Researcher: The target is a YceI-like lipid/polyisoprenoid-binding protein from Bacteroidota, possibly a single domain of it: MKPILILLGLLFCAQGVAQKYYTKTGKIDFEASVAAFEPVKASHQAVTAILDTDTGDLAILALVKGFRFRNALMEEHFNENYAESDQYPKATFKGNLANFSTDDLGEVKTYTANGTLNFHGQSQEITTKVKLRPEGSTHVLETAFSVAPETFGIEIPSVVSEKISKQINIDVVLTLIKK

The starting binder is an antibody Fv: VH: QVQLQQSGPGLVKPSGTLSLTCAVSGASINVGIKWSWVRQSPGRGLEWIGGIRVGVPIKYSPSLKSRVTMSVDQPKNQFSLHLTSVTAADTAVYYCARERRGALYWGQGTLVTVSS VL: DIQLTQSPSSLSVSVGDRVTITCRASQALLSPIAWYQQKPGKAPKLLLYANSNLGSGVPSRFSGSGSGTDFTLTISSLQPEDFATYYCQHSNKQIFFGGGTKVEIK

A model of the two together, with the target as the first chain:
Amino acid sequence: MKPILILLGLLFCAQGVAQKYYTKTGKIDFEASVAAFEPVKASHQAVTAILDTDTGDLAILALVKGFRFRNALMEEHFNENYAESDQYPKATFKGNLANFSTDDLGEVKTYTANGTLNFHGQSQEITTKVKLRPEGSTHVLETAFSVAPETFGIEIPSVVSEKISKQINIDVVLTLIKK
Amino acid sequence: QVQLQQSGPGLVKPSGTLSLTCAVSGASINVGIKWSWVRQSPGRGLEWIGGIRVGVPIKYSPSLKSRVTMSVDQPKNQFSLHLTSVTAADTAVYYCARERRGALYWGQGTLVTVSS
Amino acid sequence: DIQLTQSPSSLSVSVGDRVTITCRASQALLSPIAWYQQKPGKAPKLLLYANSNLGSGVPSRFSGSGSGTDFTLTISSLQPEDFATYYCQHSNKQIFFGGGTKVEIK
């Protein structure tokens, strides 16, 4: 009697994977520079994000200590004196892309995103334009918006206030892959 | 290691001003650290009075804001509390504290009694 | 304003007992809480910060958990020196304290 190998275990593919796109290496840049002074800017390269393509729900998470400044002393002051990252370790956004449809994933499209940004123990409603474009097997999500530090309870000491912009420009780039 | 040493009178007359000082050693008060005053009474438990961070406006408890002032003496590395128009309800143990990571590291406490 | 409600307000326990103290916030918190131990005539001592991190010199029988509105302090095996009053605290713009929980050794 010849032994016959039967591979029946492969009939149960990994089912139940949600239709979600995600990244763990998303990018957030912020800039608070004033032209006459040393640049005040930082970059984060380890941002986590999930887009639920069934609902258009978007969630973004950045560990605040992941923001890198070129100047190490400026980075220390950011974490200790402004963001207080030991007390408020996370920046989060939870929102929705209005009128999102998976049928549009193959094309470049701009959505209005509405959601809540939590940072430094404060919640703020943010509305921003989000551009989503296909790139090979991925989708690139881009958005930019501005915030004032005082809306997040961040007070700029008077001795440095002329060196730091009153509006913080934020740029987000997420290269999303299918989960 | 940071240490907090409180000083000031333990007896204050009604309508008077309560004044306390907290001397800091082992850290500079002008290095972006948060400092607080807290009081404790049998009837109200622990109550935050206000907080200092050098270079930004001092924060006061809304319930005490009209009667409280706080100040910093940077050369002496000290910060102080003044509470005006005191009554018997202000009798409490008063603490200064360092705030770090949302938690407090407390001084020894000073019992202040408001009595004629 | 945030209100922190501790329960129970007091309890009577035996050495070796597992003790759980709760702190409930009146709304979801955007920053973590701290826990303090206070013995009579002494200043409060930090036990836990950031919900669950042990303070300096604090024995590992103390632990903390929770998020949102509900937080707990646990003493896994009560020791005679754990007789004290315990407070929770939240810091965000202002500082708020719980009403305290007095732990008495039976």
């Amino acid at each position: 009697m010849k032994p016959i190998l039967i591979l029946l275990g492969l009939l149960f593919c990994a089912q139940g994977v949600a239709q979600k796109y995600y990244t763990k290496t998303g990018k957030i840049d912020f800039e608070a520079s004033v032209a006459a002074f040393e640049p005040v800017k930082a970059s984060h390269q380890a941002v986590t994000a999930i887009l639920d393509t069934d609902t258009g729900d978007l969630a973004i998470l950045a560990l605040v200590k992941g923001f890198r400044f070129r100047n190490a002393l400026m980075e220390e002051h950011f974490n200790e004196n402004y963001a207080e990252s030991d007390q408020y370790p996370k920046a989060t956004f939870k929102g929705n892309l209005a009128n999102f449809s998976t049928d549009d994933l193959g094309e470049v499209k701009t959505y209005t995103a509405n959601g809540t940004l939590n940072f430094h123990g404060q919640s703020q409603e943010i509305t921003t334009k989000v551009k989503l474009r296909p790139e090979g097997s991925t989708h690139v999500l881009e958005t930019a918006f501005s915030v004032a530090p005082e809306t997040f309870g961040i007070e700029i000491p008077s001795v440095v206030s002329e060196k730091i912009s009153k509006q913080i420009n934020i740029d987000v780039v997420l290269t999303l892959i299918k989960k | 290691q940071v240490q907090l040493q409180q000083s000031g009178p333990g007896l204050v007359k009604p309508s008077g001003t309560l004044s306390l000082t907290c001397a800091v050693s082992g850290a500079s008060i002008n290095v972006g650290i948060k400092w607080s005053w807290v009081r404790q009474s049998p009837g109200r438990g622990l109550e935050w009075i206000g907080g200092i961070r050098v270079g930004v406006p001092i924060k006061y408890s809304p319930s005490l804001k009209s009667r409280v002032t706080m100040s910093v003496d940077q050369p002496k590395n000290q910060f102080s509390l003044h509470l005006t128009s005191v009554t018997a309800a202000d009798t409490a143990v008063y603490y200064c504290a360092r705030e770090r990571r949302g938690a407090l590291y407390w001084g020894q406490g000073t019992l202040v009694t408001v009595s004629s | 304003d945030i209100q922190l409600t501790q329960s129970p307000s007091s309890l009577s326990v035996s050495v070796g007992d597992r003790v759980t103290i709760t702190c409930r916030a009146s709304q979801a918190l955007l920053s973590p809480i701290a826990w303090y131990q206070q013995k009579p005539g002494k200043a409060p001592k930090l036990l836990l910060y950031a919900n669950s991190n042990l303070g300096s010199g604090v024995p590992s029988r103390f632990s903390g958990s929770g998020s949102g509105t509900d937080f707990t302090l646990t003493i896994s095996s009560l020791q005679p020196e754990d007789f004290a009053t315990y407070y929770c605290q939240h810091s965000n713009k202002q500082i708020f304290f719980g009403g305290g929980t007095k732990v008495e050794i039976k």

Where is the site?

Modeller: It spans target residues Glu80 to Tyr88, Asn118 to Ser123, and a loop from Glu155 to Val159. Binder residues carry H: or L: for heavy or light chain, numbered sequentially along each; target residues have no prefix. Every structure and binding outcome here is computed, not measured.

Researcher: The first round puts asparagine in place of H:Gly55, leucine in place of H:Gly102 and glutamine in place of L:Pro32. Does this variant bind less well than the start?

Modeller: Yes, far less well, by prediction. Originally H:Gly55 grazes Pro157 and Ser158, and the other two graze Gln87. Larger residues may not fit, but the variant has no reliable pose to show it. The start remains the incumbent, our best so far.

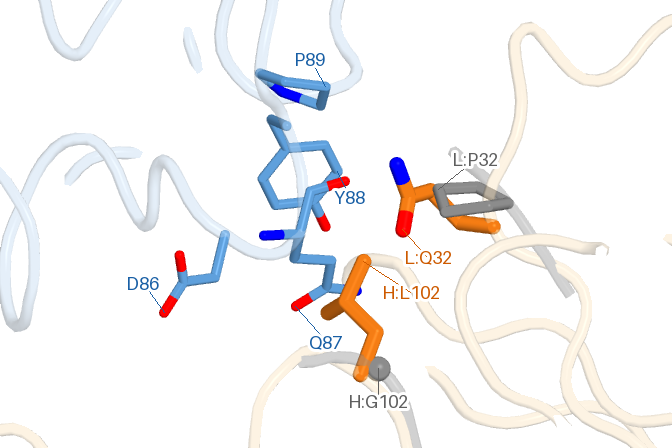
Glutamine in place of L:Pro32 and leucine in place of H:Gly102 are overlaid on the earlier pose near Gln87 and Tyr88, with old side chains gray, new ones orange and target residues blue. Only one of the repeated predictions is pictured each time, with dashes for its possible hydrogen bonds; the description keeps to bonds found in a majority of the models.

Researcher: Are tyrosine in place of H:Gly32, threonine in place of H:Glu99 and tyrosine in place of H:Arg101 likely to make the binder stickier?

Modeller: No, it is predicted to be far less sticky. H:Arg101 rests against acidic Asp86, so losing its positive charge may hurt; H:Gly32 and H:Glu99 only skim Asn81 and Gln87. The variant cannot be placed with confidence, and no single replacement can be blamed.

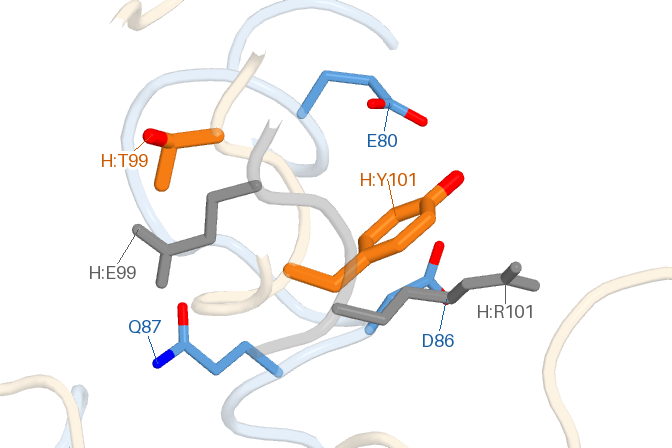
Tyrosine in place of H:Arg101 and threonine in place of H:Glu99 appear with Glu80, Asp86 and Gln87.

Researcher: Are isoleucine in place of H:Val31 and alanine in place of L:Pro32 tolerated without loss of affinity?

Modeller: Yes, and predicted affinity even improves greatly. In CDR-H1, valine makes no lasting contact, whereas the longer isoleucine reaches hydrophobic Pro157 and Val159. In CDR-L1, alanine turns a faint touch on Gln87 into a hydrogen bond between backbones, perhaps because it has the amide hydrogen proline lacks. Either could be responsible, and both join the incumbent.

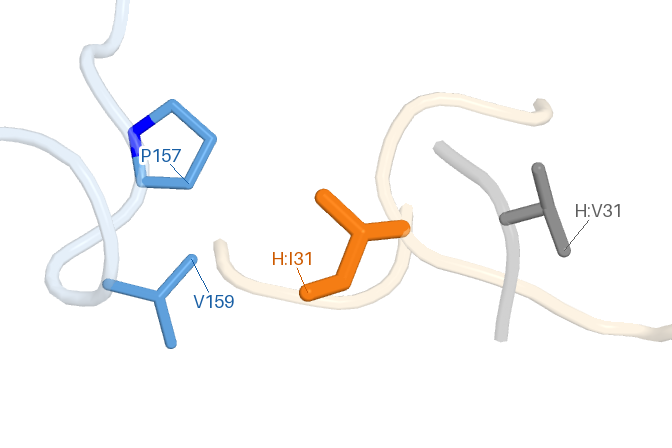
Isoleucine in place of H:Val31 appears with Pro157 and Val159, the old binder overlaid on the new pose.

Researcher: Say what asparagine in place of H:Pro57 does to the interaction.

Modeller: It tightens the modelled interaction. This CDR-H2 proline has no stable partner, while asparagine lies against Glu155 and hydrogen-bonds to it, a donor suiting a carboxylate. Elsewhere, H:Arg101 gains a salt bridge to Glu80, H:Lys59 loses its bridge to Glu155, and L:Leu30 leaves Gln122. The asparagine is kept.

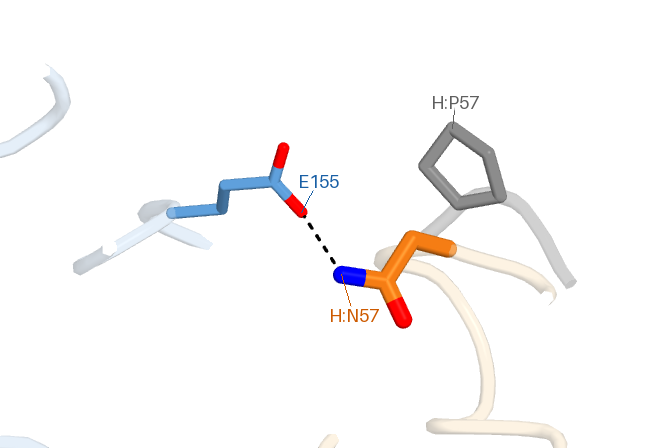
Asparagine in place of H:Pro57 is shown with Glu155.

Researcher: True or false: with lysine in place of H:Ile33, the binder no longer binds as well as the incumbent.

Modeller: False; it is predicted to bind about as well. Neither residue steadily engages the target, although H:Asn57 loses its packing against Glu155. The incumbent stays.

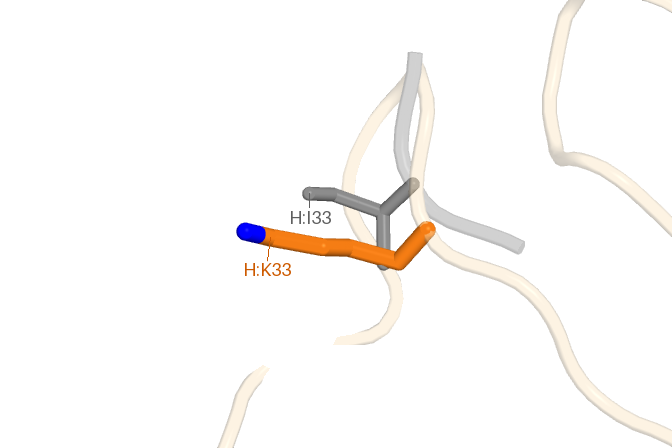
Lysine in place of H:Ile33 is shown, with no target residue close enough to draw.

Researcher: Would the variant with isoleucine in place of L:Leu30 bind less well?

Modeller: Yes, far less well in the prediction. Leucine sits against Gly121, whereas isoleucine only brushes it and Pro89, Asn118 and Ser123. L:Asn92 also stops packing against Gly121. Since the two side chains are isomers, shape probably matters here beyond hydrophobicity. Leucine stays.

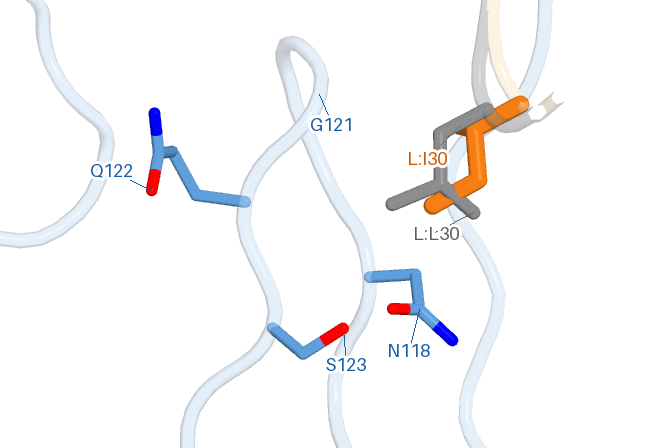
Isoleucine in place of L:Leu30 appears with Asn118, Gly121, Gln122 and Ser123.

Researcher: Take methionine in place of H:Gly32, lysine in place of H:Ile33 and lysine in place of H:Arg53. Does that bind less well than the incumbent?

Modeller: No, it is predicted to bind better. Glycine has no persistent contact, while methionine's flexible, nonpolar side chain settles against Asn81, Tyr82 and Pro157. H:Lys53 preserves the arginine's hydrogen bond to the Asn81 backbone and salt bridge to Glu84. H:Lys33 merely skims Glu80 and Asn81, and H:Asn57 again loses its packing. Methionine is a plausible cause, though never tested alone. All three carry forward.

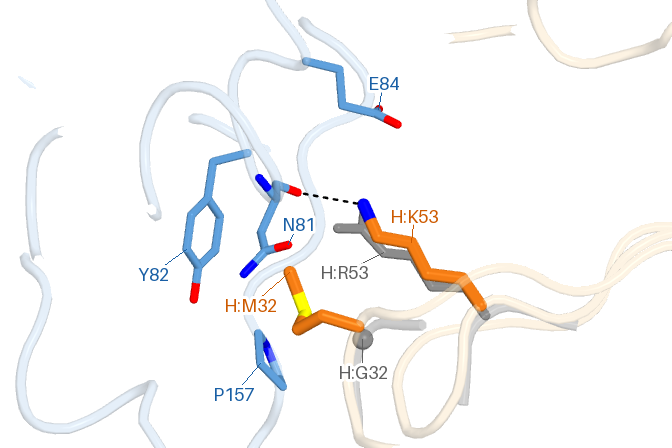
Lysine in place of H:Arg53 and methionine in place of H:Gly32 appear with Asn81, Tyr82, Glu84 and Pro157.

Researcher: Are leucine in place of H:Gly102, proline in place of L:Ser31 and threonine in place of L:Ser91 likely to make it stickier?

Modeller: No, it is expected to be far less sticky. In the incumbent, L:Ser31 nestles against Gln87 and Tyr88, L:Ser91 hydrogen-bonds to Gln87, and H:Gly102 grazes it. Crowding around Gln87 is possible, but without a dependable pose that is a guess. None is kept.

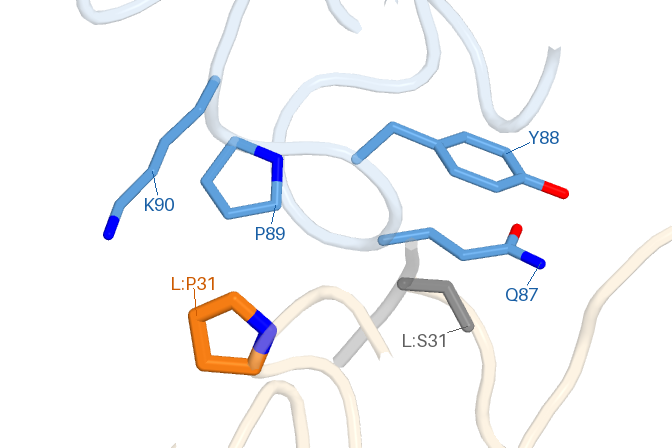
Proline in place of L:Ser31 is overlaid on the earlier pose near Gln87, Tyr88, Pro89 and Lys90.

Researcher: Are glutamate in place of L:Leu30 and threonine in place of L:Ser31 tolerated without loss of affinity?

Modeller: No, predicted affinity falls. Leucine by now contacts Asn118 and Gly121; glutamate keeps only Asn118. Threonine keeps Tyr88 but loses Gln87, and L:Asn92 loses its packing against Gly121. This poorer light-chain fit seems to outweigh new contacts of H:Ile31 with Val159 and H:Val56 with Pro157. The incumbent stands.

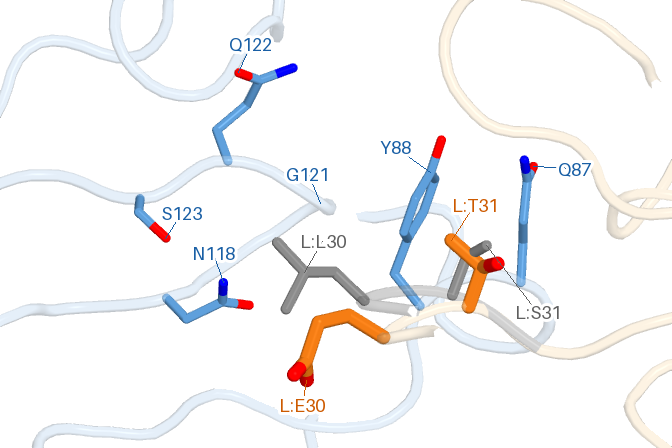
Glutamate in place of L:Leu30 and threonine in place of L:Ser31 appear with Gln87, Tyr88, Asn118 and Gly121.

Researcher: Say what aspartate in place of L:Ser31 and phenylalanine in place of L:Tyr49 do to the interaction.

Modeller: They greatly loosen the modelled interaction. Aspartate retains Tyr88 but not Gln87, and the framework phenylalanine loses tyrosine's light touch on Asp86. The H:Lys53 bridge to Glu84, L:Ala50's packing against Asp86 and an L:Ser91 hydrogen bond to Gln87 also go, though the heavy chain gains contacts with Asn81, Gln87 and Pro157. Negative charge may suit this acidic stretch poorly. Both are dropped.

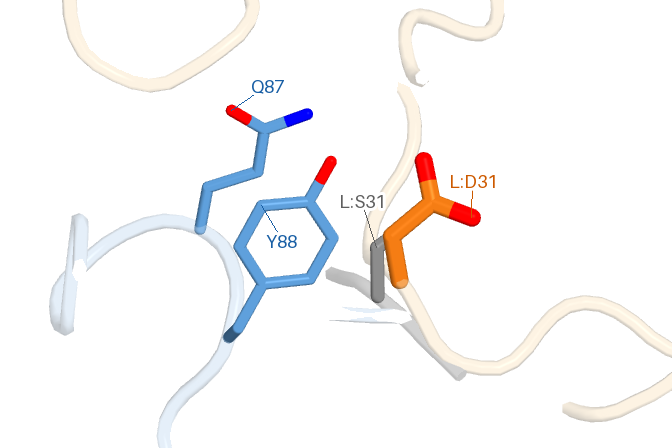
Aspartate in place of L:Ser31 is shown with Gln87 and Tyr88.

Researcher: True or false: with aspartate in place of H:Arg100 and arginine in place of L:Ser31, it no longer binds as well.

Modeller: True, predicted binding is far weaker. In the incumbent's CDR-H3, H:Arg100 forms a salt bridge with Glu80, which aspartate could repel. Arginine may also be too bulky beside Gln87 and Tyr88. No trustworthy pose emerges to check either idea, and neither replacement is kept.

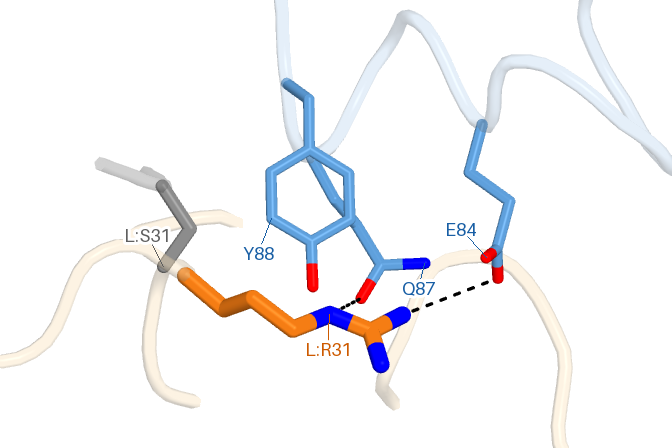
Arginine in place of L:Ser31 is shown with Glu84, Gln87 and Tyr88.

Researcher: Would it bind less well with tyrosine in place of H:Lys34 and arginine in place of L:Tyr49?

Modeller: Yes, less well, as computed. Tyrosine trades lysine's salt bridge to Glu84 for a hydrogen bond to Glu155. H:Lys53 loses its bonds to Glu84 and Asn81, and H:Ile31 leaves Pro157. New salt bridges, from L:Arg49 to Asp86 and H:Lys33 to Glu80, apparently cannot make up for these losses. The incumbent holds.

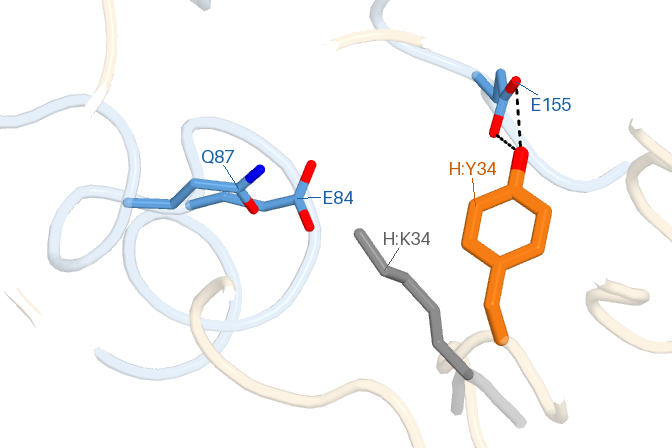
Tyrosine in place of H:Lys34 appears with Glu84, Gln87 and Glu155.

Researcher: This round has arginine in place of L:Leu30, threonine in place of L:Ser31 and isoleucine in place of L:Asn92. Does it bind less well?

Modeller: Yes, predicted binding drops sharply. In CDR-L3, asparagine fits against Tyr88 and Gly121 and hydrogen-bonds to both; isoleucine, lacking the side-chain amide, only grazes Tyr88. Arginine gives up Gly121 but hydrogen-bonds to Asn118 and Ser123, and threonine bonds to the Gln87 backbone. Losing the amide may matter most, though H:Lys53 also loses Glu84. None carries forward.

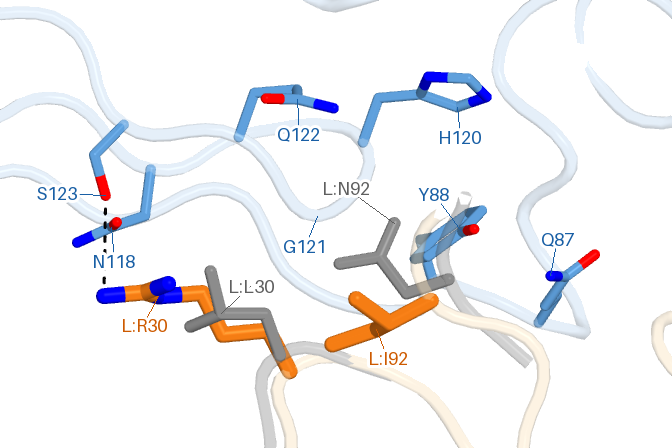
Arginine in place of L:Leu30 and isoleucine in place of L:Asn92 appear with Tyr88, Asn118, Gly121 and Ser123.

Researcher: Are asparagine in place of H:Gly102 and glutamate in place of L:Ser91 likely to make it stickier?

Modeller: No, far less sticky, the prediction says. Asparagine presses against Gln87, which glycine only brushes. Glutamate keeps serine's backbone hydrogen bond to Gln87 but loses the side-chain one. L:Asn92 parts from Tyr88 and L:Ala50 from Asp86, suggesting that added bulk unsettles the neighbours. The incumbent remains.

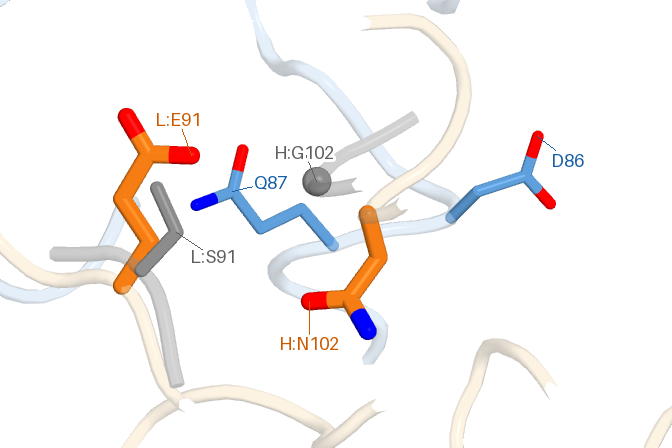
Glutamate in place of L:Ser91 and asparagine in place of H:Gly102 appear with Asp86 and Gln87.

Researcher: Are lysine in place of H:Asn57 and tryptophan in place of L:Leu30 tolerated without loss of affinity?

Modeller: No, computed affinity declines. Lysine swaps the hydrogen bond to Glu155 for a salt bridge and packing, and tryptophan extends leucine's contacts to Gln122 and Ser123. Those gains do not explain the result, though H:Lys53 losing its bridge to Glu84 might. Neither is kept.

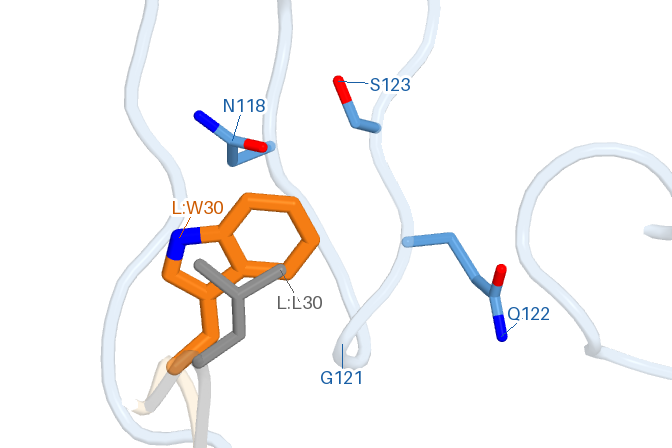
Tryptophan in place of L:Leu30 appears with Asn118, Gly121, Gln122 and Ser123.

Researcher: Which design is best overall?

Modeller: The one from round seven, predicted to bind far better than the start, with a confidently modelled interface. It carries H:Ile31, H:Met32, H:Lys33, H:Lys53, H:Asn57 and L:Ala32: VH: QVQLQQSGPGLVKPSGTLSLTCAVSGASINIMKKWSWVRQSPGRGLEWIGGIKVGVNIKYSPSLKSRVTMSVDQPKNQFSLHLTSVTAADTAVYYCARERRGALYWGQGTLVTVSS VL: DIQLTQSPSSLSVSVGDRVTITCRASQALLSAIAWYQQKPGKAPKLLLYANSNLGSGVPSRFSGSGSGTDFTLTISSLQPEDFATYYCQHSNKQIFFGGGTKVEIK

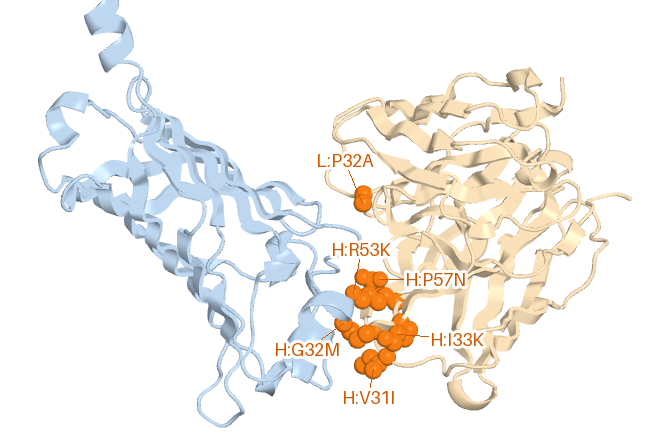
The whole final complex shows the target in pale blue, the binder in pale orange and side chains changed from the start as orange spheres.

Researcher: What does this target want from a binder?

Modeller: The predictions favor positive side chains facing its acids: H:Lys34 and H:Lys53 at Glu84, H:Arg100 at Glu80 and H:Arg101 at Asp86. They favor hydrophobic H:Ile31 and H:Met32 around Pro157, and a neutral hydrogen-bond donor, H:Asn57, at Glu155. Around Gln87 they prefer small residues, namely H:Gly102, L:Ser31, L:Ala32 and L:Ser91. Near Gly121 they favor the shape of L:Leu30 and the amide of L:Asn92, which also holds Tyr88.

They argue against crowding Gln87, adding negative charge near the acidic stretch, or trading the Glu84 bridges for contacts elsewhere. Most replacements come in groups, so the cleanest evidence is for asparagine over proline at H:57 and leucine over isoleucine at L:30.